Biochemist: The target is a glutathione transferase from Pseudomonadota: MITIHHLGVSQSDRIVWLMEELGLPYALKWYDRGEDMLAPPEYRALHPSGTAPIITDGDLVMAESTAIVEYISQRHGDGKLSVSVESPDYPHYLYWMQFNNNLQTSVFTKMAYESAGGTEPGPDNVIMTTMSRRGEGLYRALEQRLGESDYLGGPEFSCADIMSIFNLTSLTTLVGARTIDDSMPNTQAYIGRVTSRPAYQKAMSIAGPEASRPD

The starting minibinder is: MRILKITIKYDPAEDVYYVTVETTEKTYRYIVSRAEDGLGEVTFNGKVVYNSGTSNLKEAAIELLIQFFSSMR

Folding the sequences together gives this model.
């Protein structure tokens, strides 16, 4: 039995989404952020990383959302929503499974620096310059990929899409994120395709950023 | 709840950094000041919620945000 340790207002909602897409049973344990908006001590004690999401599966405790979605897909989902190593799409699936965390790193780093005084890219701010350049390249790669394929891991919806939607919906409200506008029409259409899925909408009602803790 | 804006501002009169996290529901405010050991210390509502490993208070404010974002991995 998969237990999803859901931290309110976090990326653990994507694991709920994966379980809903797969039609698999799961337990949802809800943890509230403290009044300081930090994860509570009992959540941080689940795993040394102190991050969300965290799952348990019997004696297994697993962190890292990319690892978690692949584990569930393969071990509980009979490979559904993964792309086979035999598929010509497998290299794309591998890359796009990592995309979310790469883009997220550039966005959070930029946001932290901008929040700290509006530091602009330039020769004397190598972190801002590097993160800005990386982020721009990743958005270009995203738009180009979605002109070539309906979904990130290939012609069919996969775990790579579950991994990536956070940066395109929730993250876009942060100062360091790029607005997905008419300059990215393939990405706009993609967001519409993914967010229209019944399992996505159900998962967001259960555990999304606007969801309320049960009870 | 969605995070709308995060700011870090230095207050020269108090020699501290204020970290503000604005959300759709409310605004959270932290103070980053120097602890007795010279390292950065983050308080929320008068209580210590994070102790930094750096004496640079601006870096300590960024560490607070990293702790916040590490729960979003």
């Amino acid at each position: 039995m998969i237990t999803i340790h859901h931290l309110g207002v976090s990326q653990s909602d994507r694991i709920v989404w994966l379980m809903e897409e797969l039609g698999l049973p799961y337990a949802l344990k809800w943890y509230d952020r403290g009044e300081d908006m930090l994860a509570p001590p009992e959540y941080r004690a689940l795993h040394p990383s102190g991050t969300a999401p965290i799952i348990t599966d019997g004696d297994l405790v697993m962190a890292e959302s990319t690892a978690i979605v692949e584990y569930i897909s393969q071990r509980h989902g009979d490979g559904k929503l993964s792309v086979s190593v035999e598929s010509p799409d497998y290299p794309h699936y591998l890359y796009w499974m990592q995309f979310n965390n790469n883009l997220q790193t550039s966005v959070f780093t930029k946001m932290a620096y901008e929040s700290a005084g509006g530091t602009e890219p330039g020769p004397d701010n190598v972190i801002m310059t590097t993160m800005s350049r990386r982020g721009e390249g990743l958005y270009r790669a995203l738009e180009q990929r979605l002109g070539e394929s309906d979904y990130l891991g290939g012609p069919e919806f996969s775990c790579a899409d579950i991994m990536s939607i956070f940066n395109l919906t929730s993250l876009t409200t942060l100062v360091g994120a790029r607005t997905i506008d008419d300059s990215m029409p393939n990405t706009q259409a993609y967001i519409g395709r993914v967010t229209s899925r019944p399992a996505y909408q159900k998962a967001m009602s259960i555990a999304g950023p606007e969801a309320s803790r049960p009870d | 709840m969605r995070i709308l804006k995060i700011t870090i501002k230095y207050d020269p009169a108090e020699d501290v950094y204020y970290v503000t996290v604005e959300t759709t529901e409310k605004t959270y405010r932290y103070i980053v000041s120097r602890a007795e050991d010279g390292l950065g210390e983050v308080t929320f509502n008068g209580k210590v919620v994070y102790n930094s490993g750096t004496s640079n208070l601006k870096e300590a404010a960024i560490e607070l945000l990293i702790q916040f974002f590490s729960s979003m991995r």

Binding has not been measured; every structure and outcome here is a computed prediction.

The first mutant has I6->L, I8->H and K58->G. Binder I6 and I8 hydrogen-bond through their backbones to target S115, and K58 bonds to the backbone of target A116. Should I expect a boost in binding?

Structural biologist: No, expect a decline, so the start remains the incumbent, our best design so far. The mutant cannot be placed reliably on the target, so contacts offer no explanation.

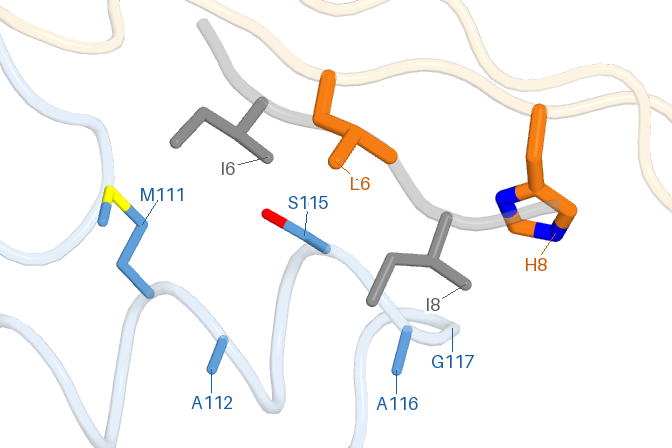
I8->H and I6->L overlaid on the earlier pose near target M111, S115 and A116, with old side chains gray, new ones orange and target residues blue. In every panel, a dashed line is a polar contact in that particular model; the text counts only contacts that most of the models share.

Biochemist: Binder M1 touches target V9, M37 and P209, M72 meets target Q11 and F108, and R73 forms a salt bridge with target E64. Gain, loss or no change from M1->R, M72->Y and R73->H?

Structural biologist: Essentially no predicted change, and the incumbent stays. Y72 still meets target F108, but R1 only grazes target E210 and the salt bridge disappears, suggesting that the lost contacts are dispensable.

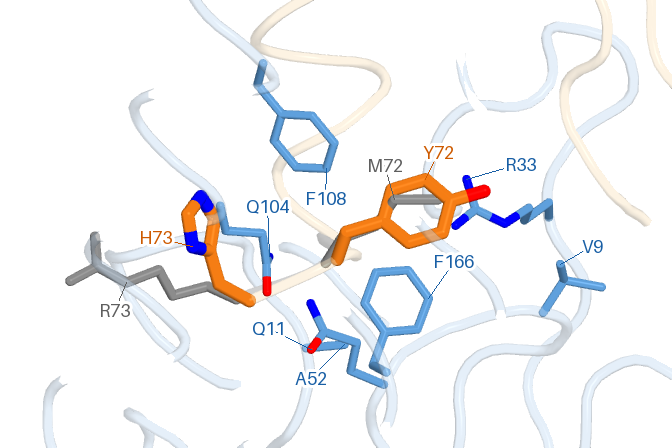
R73->H and M72->Y near target Q11, Q104 and F108.

Biochemist: Binder T7 grazes target S115, I8 lies against target S115 and A116, and F68 covers target M37 and L38. With T7->N, I8->Y and F68->R, does the binder hold on any differently?

Structural biologist: Not really; the prediction is about the same, so none is kept. Each new residue retains those neighbors, and R68 adds a backbone hydrogen bond to target R33, perhaps offsetting backbone bonds lost at target S115.

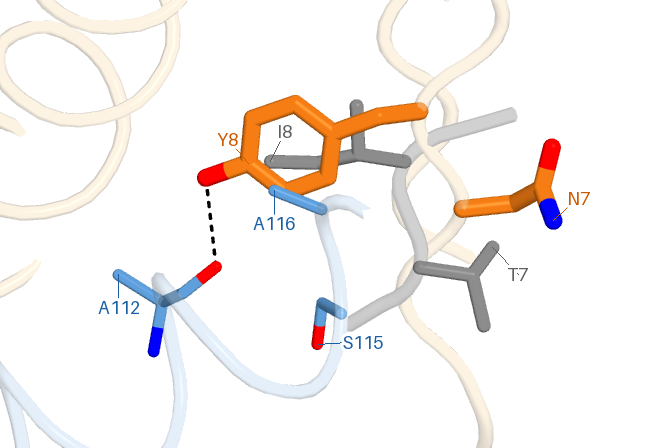
I8->Y and T7->N beside target A112, S115 and A116.

Biochemist: Binder I6 contacts target M111 and S115, Y28 rests on target M37, and R73 reaches target T51, A52, E64 and S65. Does the mutant with I6->H, Y28->L and R73->A gain or lose affinity?

Structural biologist: It gains a great deal of predicted affinity and becomes the incumbent. H6 adds a side-chain hydrogen bond to target S115, L28 stays on target M37, and A73 meets target Q11 and F108. The binder shifts, pairing the backbone of its I3 with target L174. A polar residue at 6 and a smaller terminus may both help, though neither is tested alone.

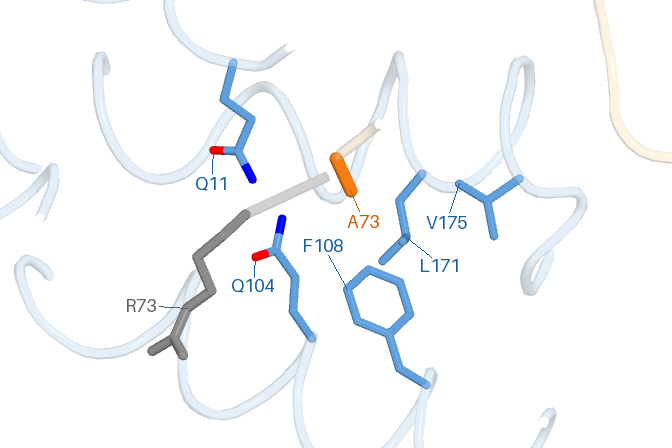
R73->A near target Q11, Q104 and F108, with the old binder overlaid on the new pose.

Biochemist: Binder H6 now bonds to target S115, I62 touches target Y113 and A116, and S71 bonds to target R33. Should I expect H6->L, I62->V and S71->L to boost binding?

Structural biologist: No, expect a steep decline. The pose shifts and L71 nestles among target L7, L38, A39 and T51, but V62 scarcely reaches target A116. Neither leucine side chain can hydrogen-bond, and the lost bonds may outweigh the added packing.

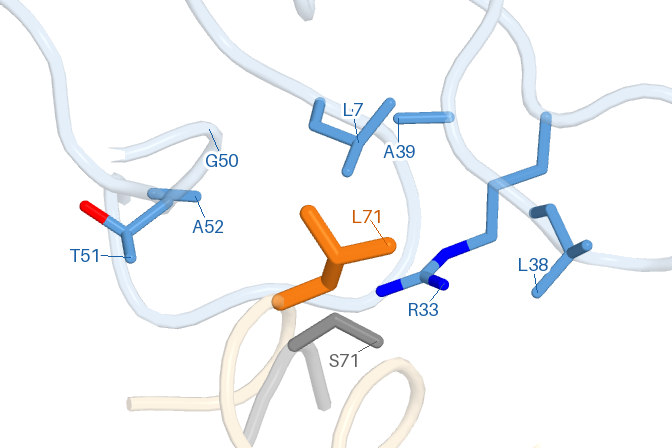
S71->L among target L7, R33, L38 and T51.

Biochemist: Binder K58 touches target A116 and pairs with target D124, while L64 contacts target L38. Gain, loss or no change from K58->R and L64->F?

Structural biologist: A predicted gain, and both carry forward. R58 keeps the salt bridge and hydrogen-bonds to the backbone of target A116, while F64 and binder F68 both meet target L38. Arginine's branched tip may serve both partners at once, and the new ring may improve packing.

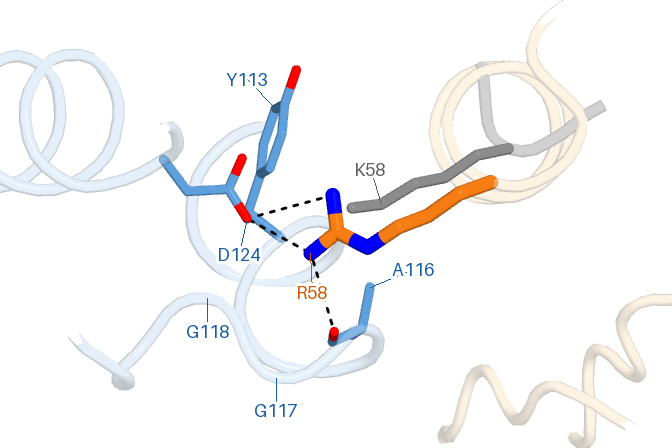
K58->R near target Y113, A116 and D124.

Biochemist: Binder F44 lies against target E35 and D36, F69 against target F108, M111 and V175, and A73 against target F108. If we swap in F44->M, F69->Y and A73->G, does the hold change?

Structural biologist: Yes, the modelled hold is much weaker. M44 keeps its neighbors, Y69 trades target V175 for L174, and G73 loses target F108. A hydroxyl in a nonpolar patch and a missing methyl group are both plausible costs.

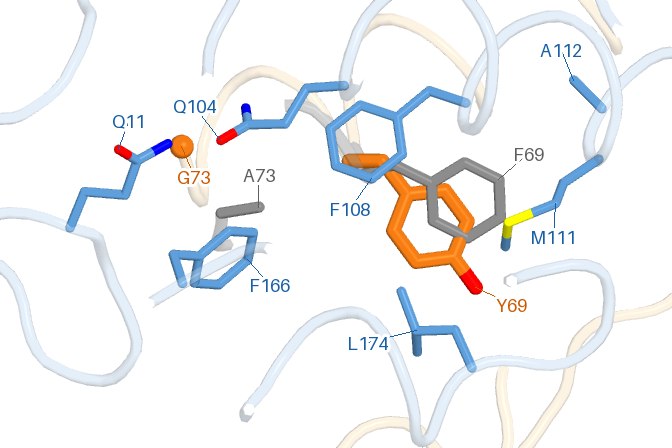
A73->G and F69->Y near target Q104, F108, M111 and L174.

Biochemist: Binder I8 pairs its backbone with target S115, and F69 occupies that nonpolar patch. Do I8->Q and F69->D gain or lose affinity against the incumbent?

Structural biologist: They are predicted to lose it heavily. Q8 hydrogen-bonds to target A112 and S115, but binder H6 loses its bonds to that serine, and D69 retains only target F108. Placing a charge against hydrophobic side chains probably costs more than it returns.

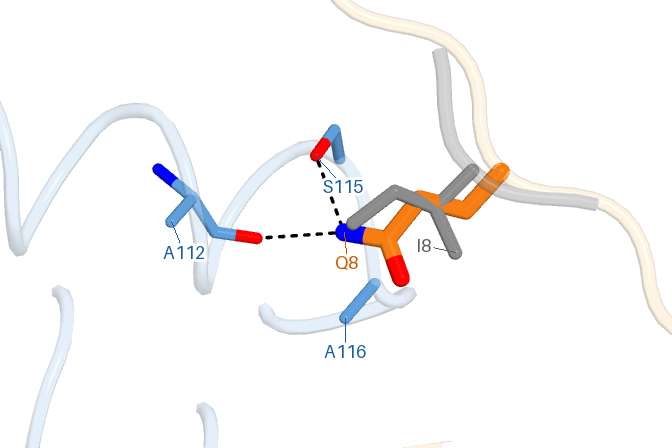
I8->Q beside target A112, S115 and A116.

Biochemist: Binder M1 touches target M37, and F69 still meets target F108, M111 and V175. Should I expect a boost from M1->K and F69->Y?

Structural biologist: No, expect a large decline. K1 leaves target M37, while Y69 keeps its neighbors and adds target A112. Burying the hydroxyl may be costly, although its effect cannot be separated from the lysine's.

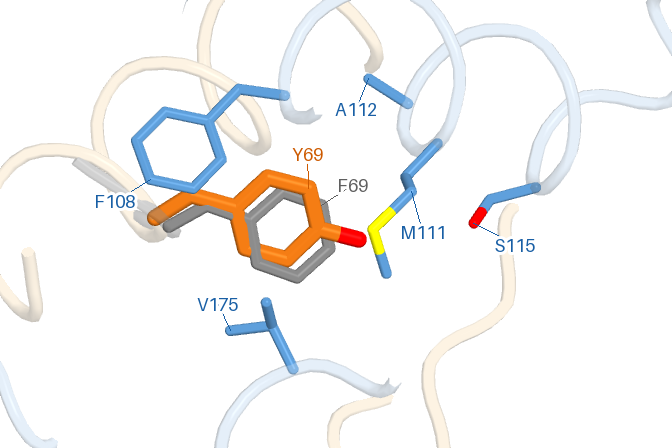
F69->Y among target F108, M111, A112 and V175.

Biochemist: Binder H6 touches target M111 and bonds to target S115, and L28 rests on target M37. Gain, loss or no change from H6->T and L28->Y?

Structural biologist: A computed gain, making this the incumbent. T6 preserves the backbone and side-chain bonds to target S115, and the restored Y28 contacts target M37. Threonine may supply the same bonding with less bulk, but no new contact explains the improvement.

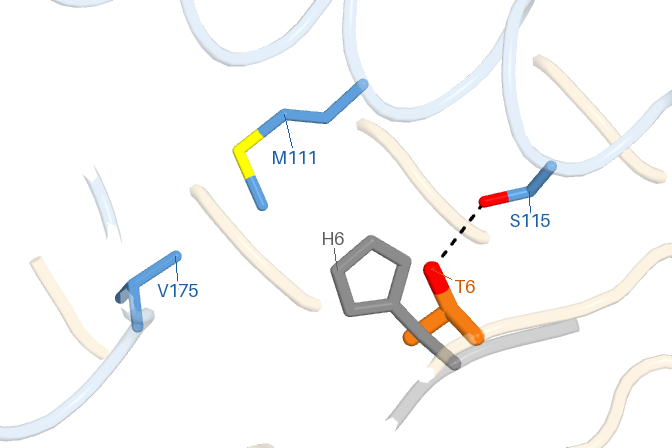
H6->T near target M111, S115 and V175.

Biochemist: Binder F64 contacts target L38, while A73 touches target F108 and bonds through its backbone to target R14 and Q104. Does the binder hold on differently with F64->I and A73->Y?

Structural biologist: Yes, it is predicted to hold far less well. I64 keeps target L38, and Y73 reaches target S170, L171, T173 and L174. However, binder I66 loses target F108 and T109, and binder F68 loses target L38. Accommodating the tyrosine may unseat the binder's helix.

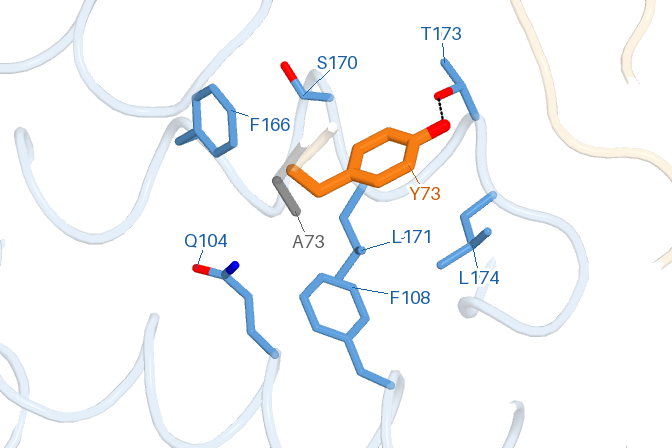
A73->Y among target F108, S170, L171, T173 and L174.

Biochemist: Binder F44 lies along target E35 and D36, and the side chain of S71 bonds to target R33. Is affinity gained or lost with F44->R and S71->D?

Structural biologist: Predicted affinity falls sharply. R44 forms a salt bridge with target E35, but D71 keeps only a backbone bond to target R33, and binder R58 loses its bonds to target A116 and D124. Complementary charges apparently fail to make up for disruption elsewhere.

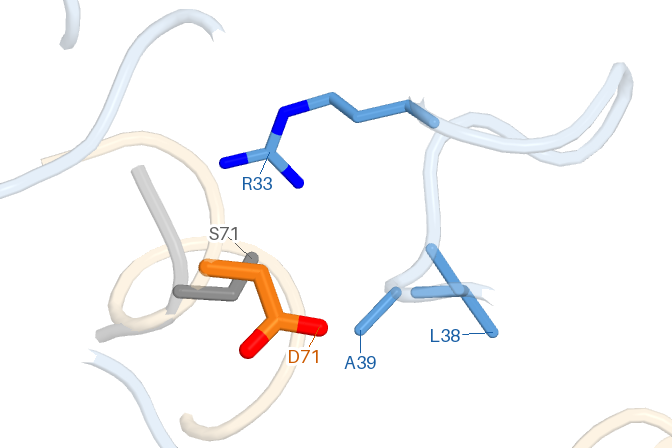
S71->D beside target R33, L38 and A39.

Biochemist: Binder I3 and I8 pair their backbones with target L174 and S115, respectively. Should I expect I3->T and I8->R to boost binding?

Structural biologist: No, expect a severe decline. T3 only brushes target L174, and R8 instead bonds to target Y113 and E120. Both backbone pairings vanish, which probably loosens the binder's opening loop and first strand.

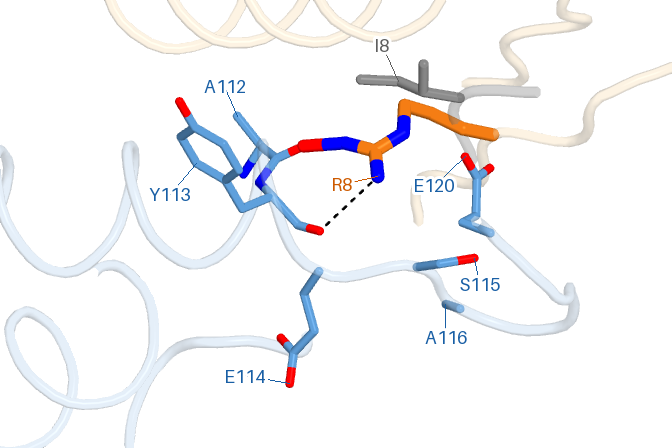
I8->R near target Y113, S115 and E120.

Biochemist: Binder I8 contacts target S115 and A116, F44 contacts target E35 and D36, and A73 contacts target F108. Gain, loss or no change from I8->A, F44->P and A73->L?

Structural biologist: A large predicted loss. A8 keeps its backbone bond but packs only against target A116, P44 loses target E35, and L73 leaves target F108. Reduced packing may be responsible, and proline generally suits a strand poorly.

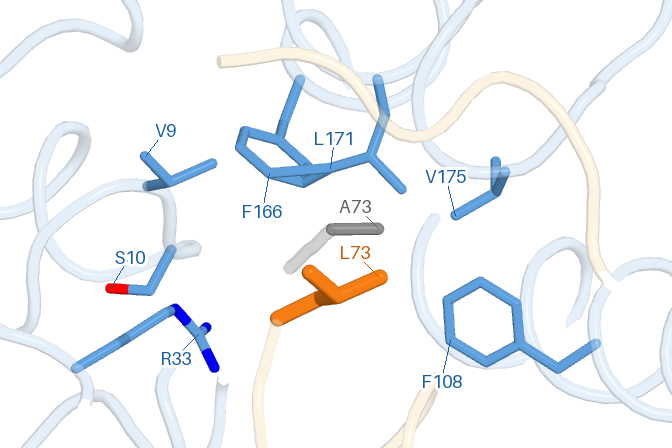
A73->L near target V9, R33, F108 and L171.

Biochemist: Binder R2 touches target T173, and I8 sits against target S115 and A116. If we swap in R2->K and I8->L, is the hold any different?

Structural biologist: Yes, the modelled hold weakens. K2 and L8 keep the same partners, so the contacts don't explain it.

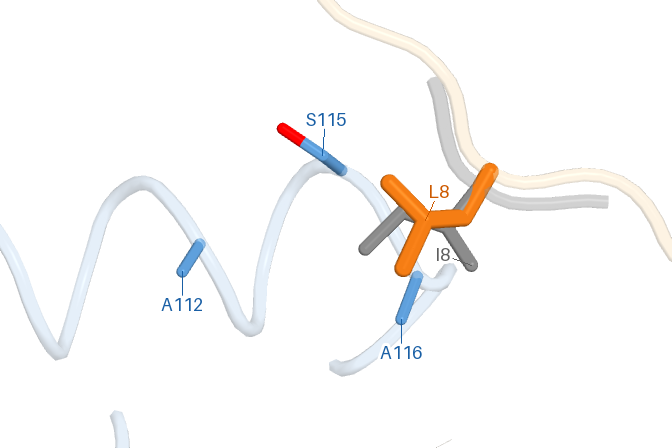
I8->L beside target A112, S115 and A116.

Biochemist: Binder F44 meets target E35 and D36, and A73 meets target R14, Q104 and F108. Does the mutant with F44->W and A73->G gain or lose affinity?

Structural biologist: It loses predicted affinity, so the incumbent stands. W44 keeps the same neighbors, while G73 exchanges alanine's contacts for a backbone bond to target Q11. Glycine may leave the terminus too loose, though the larger ring could also contribute.

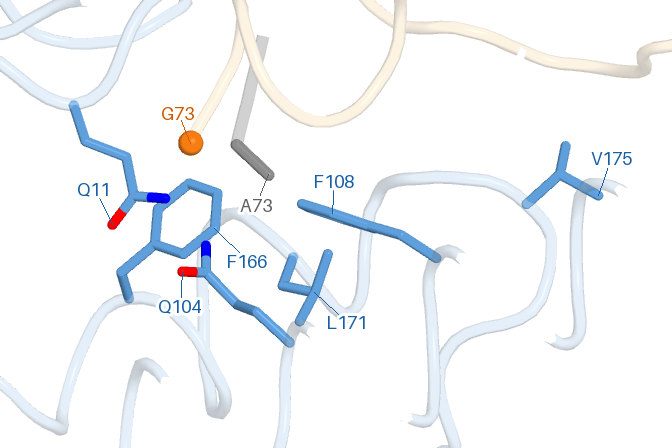
A73->G near target Q11, Q104 and F108.

Biochemist: Which design comes out best overall?

Structural biologist: The one carrying I6->T, K58->R, L64->F and R73->A, which is predicted to bind far better than the start: MRILKTTIKYDPAEDVYYVTVETTEKTYRYIVSRAEDGLGEVTFNGKVVYNSGTSNLREAAIEFLIQFFSSMA

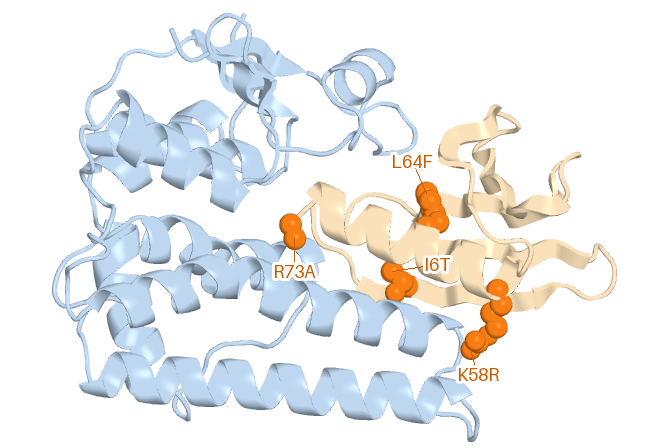
The whole final complex, with the target pale blue, the binder pale orange and side chains that differ from the start as orange spheres.

Biochemist: What does this target want from a binder?

Structural biologist: The predictions favor a hydrophobic helix face, binder I62, L65, I66 and F69, against the target helix running through F108 to A116, with arginine at 58 reaching target D124. Alongside, they favor backbone pairing from binder I3 to target L174 and from binder I8 to target S115, supported by a compact hydrogen-bonding side chain such as threonine at 6. Aromatic binder residues Y28, Y30, F44, F64 and F68 cover the target loop from E35 to L38. At binder position 73, alanine seems large enough to touch target F108 without crowding it.

They disfavor a hydroxyl or negative charge at binder position 69, leucine at 6, glycine or bulk at 73, and replacing F44, and no mutant that replaces I8 comes out ahead. Because the substitutions come in groups, each of these preferences is an inference. More broadly, the predictions favor preserving the backbone bonds and helix packing over adding salt bridges or bulk at their expense.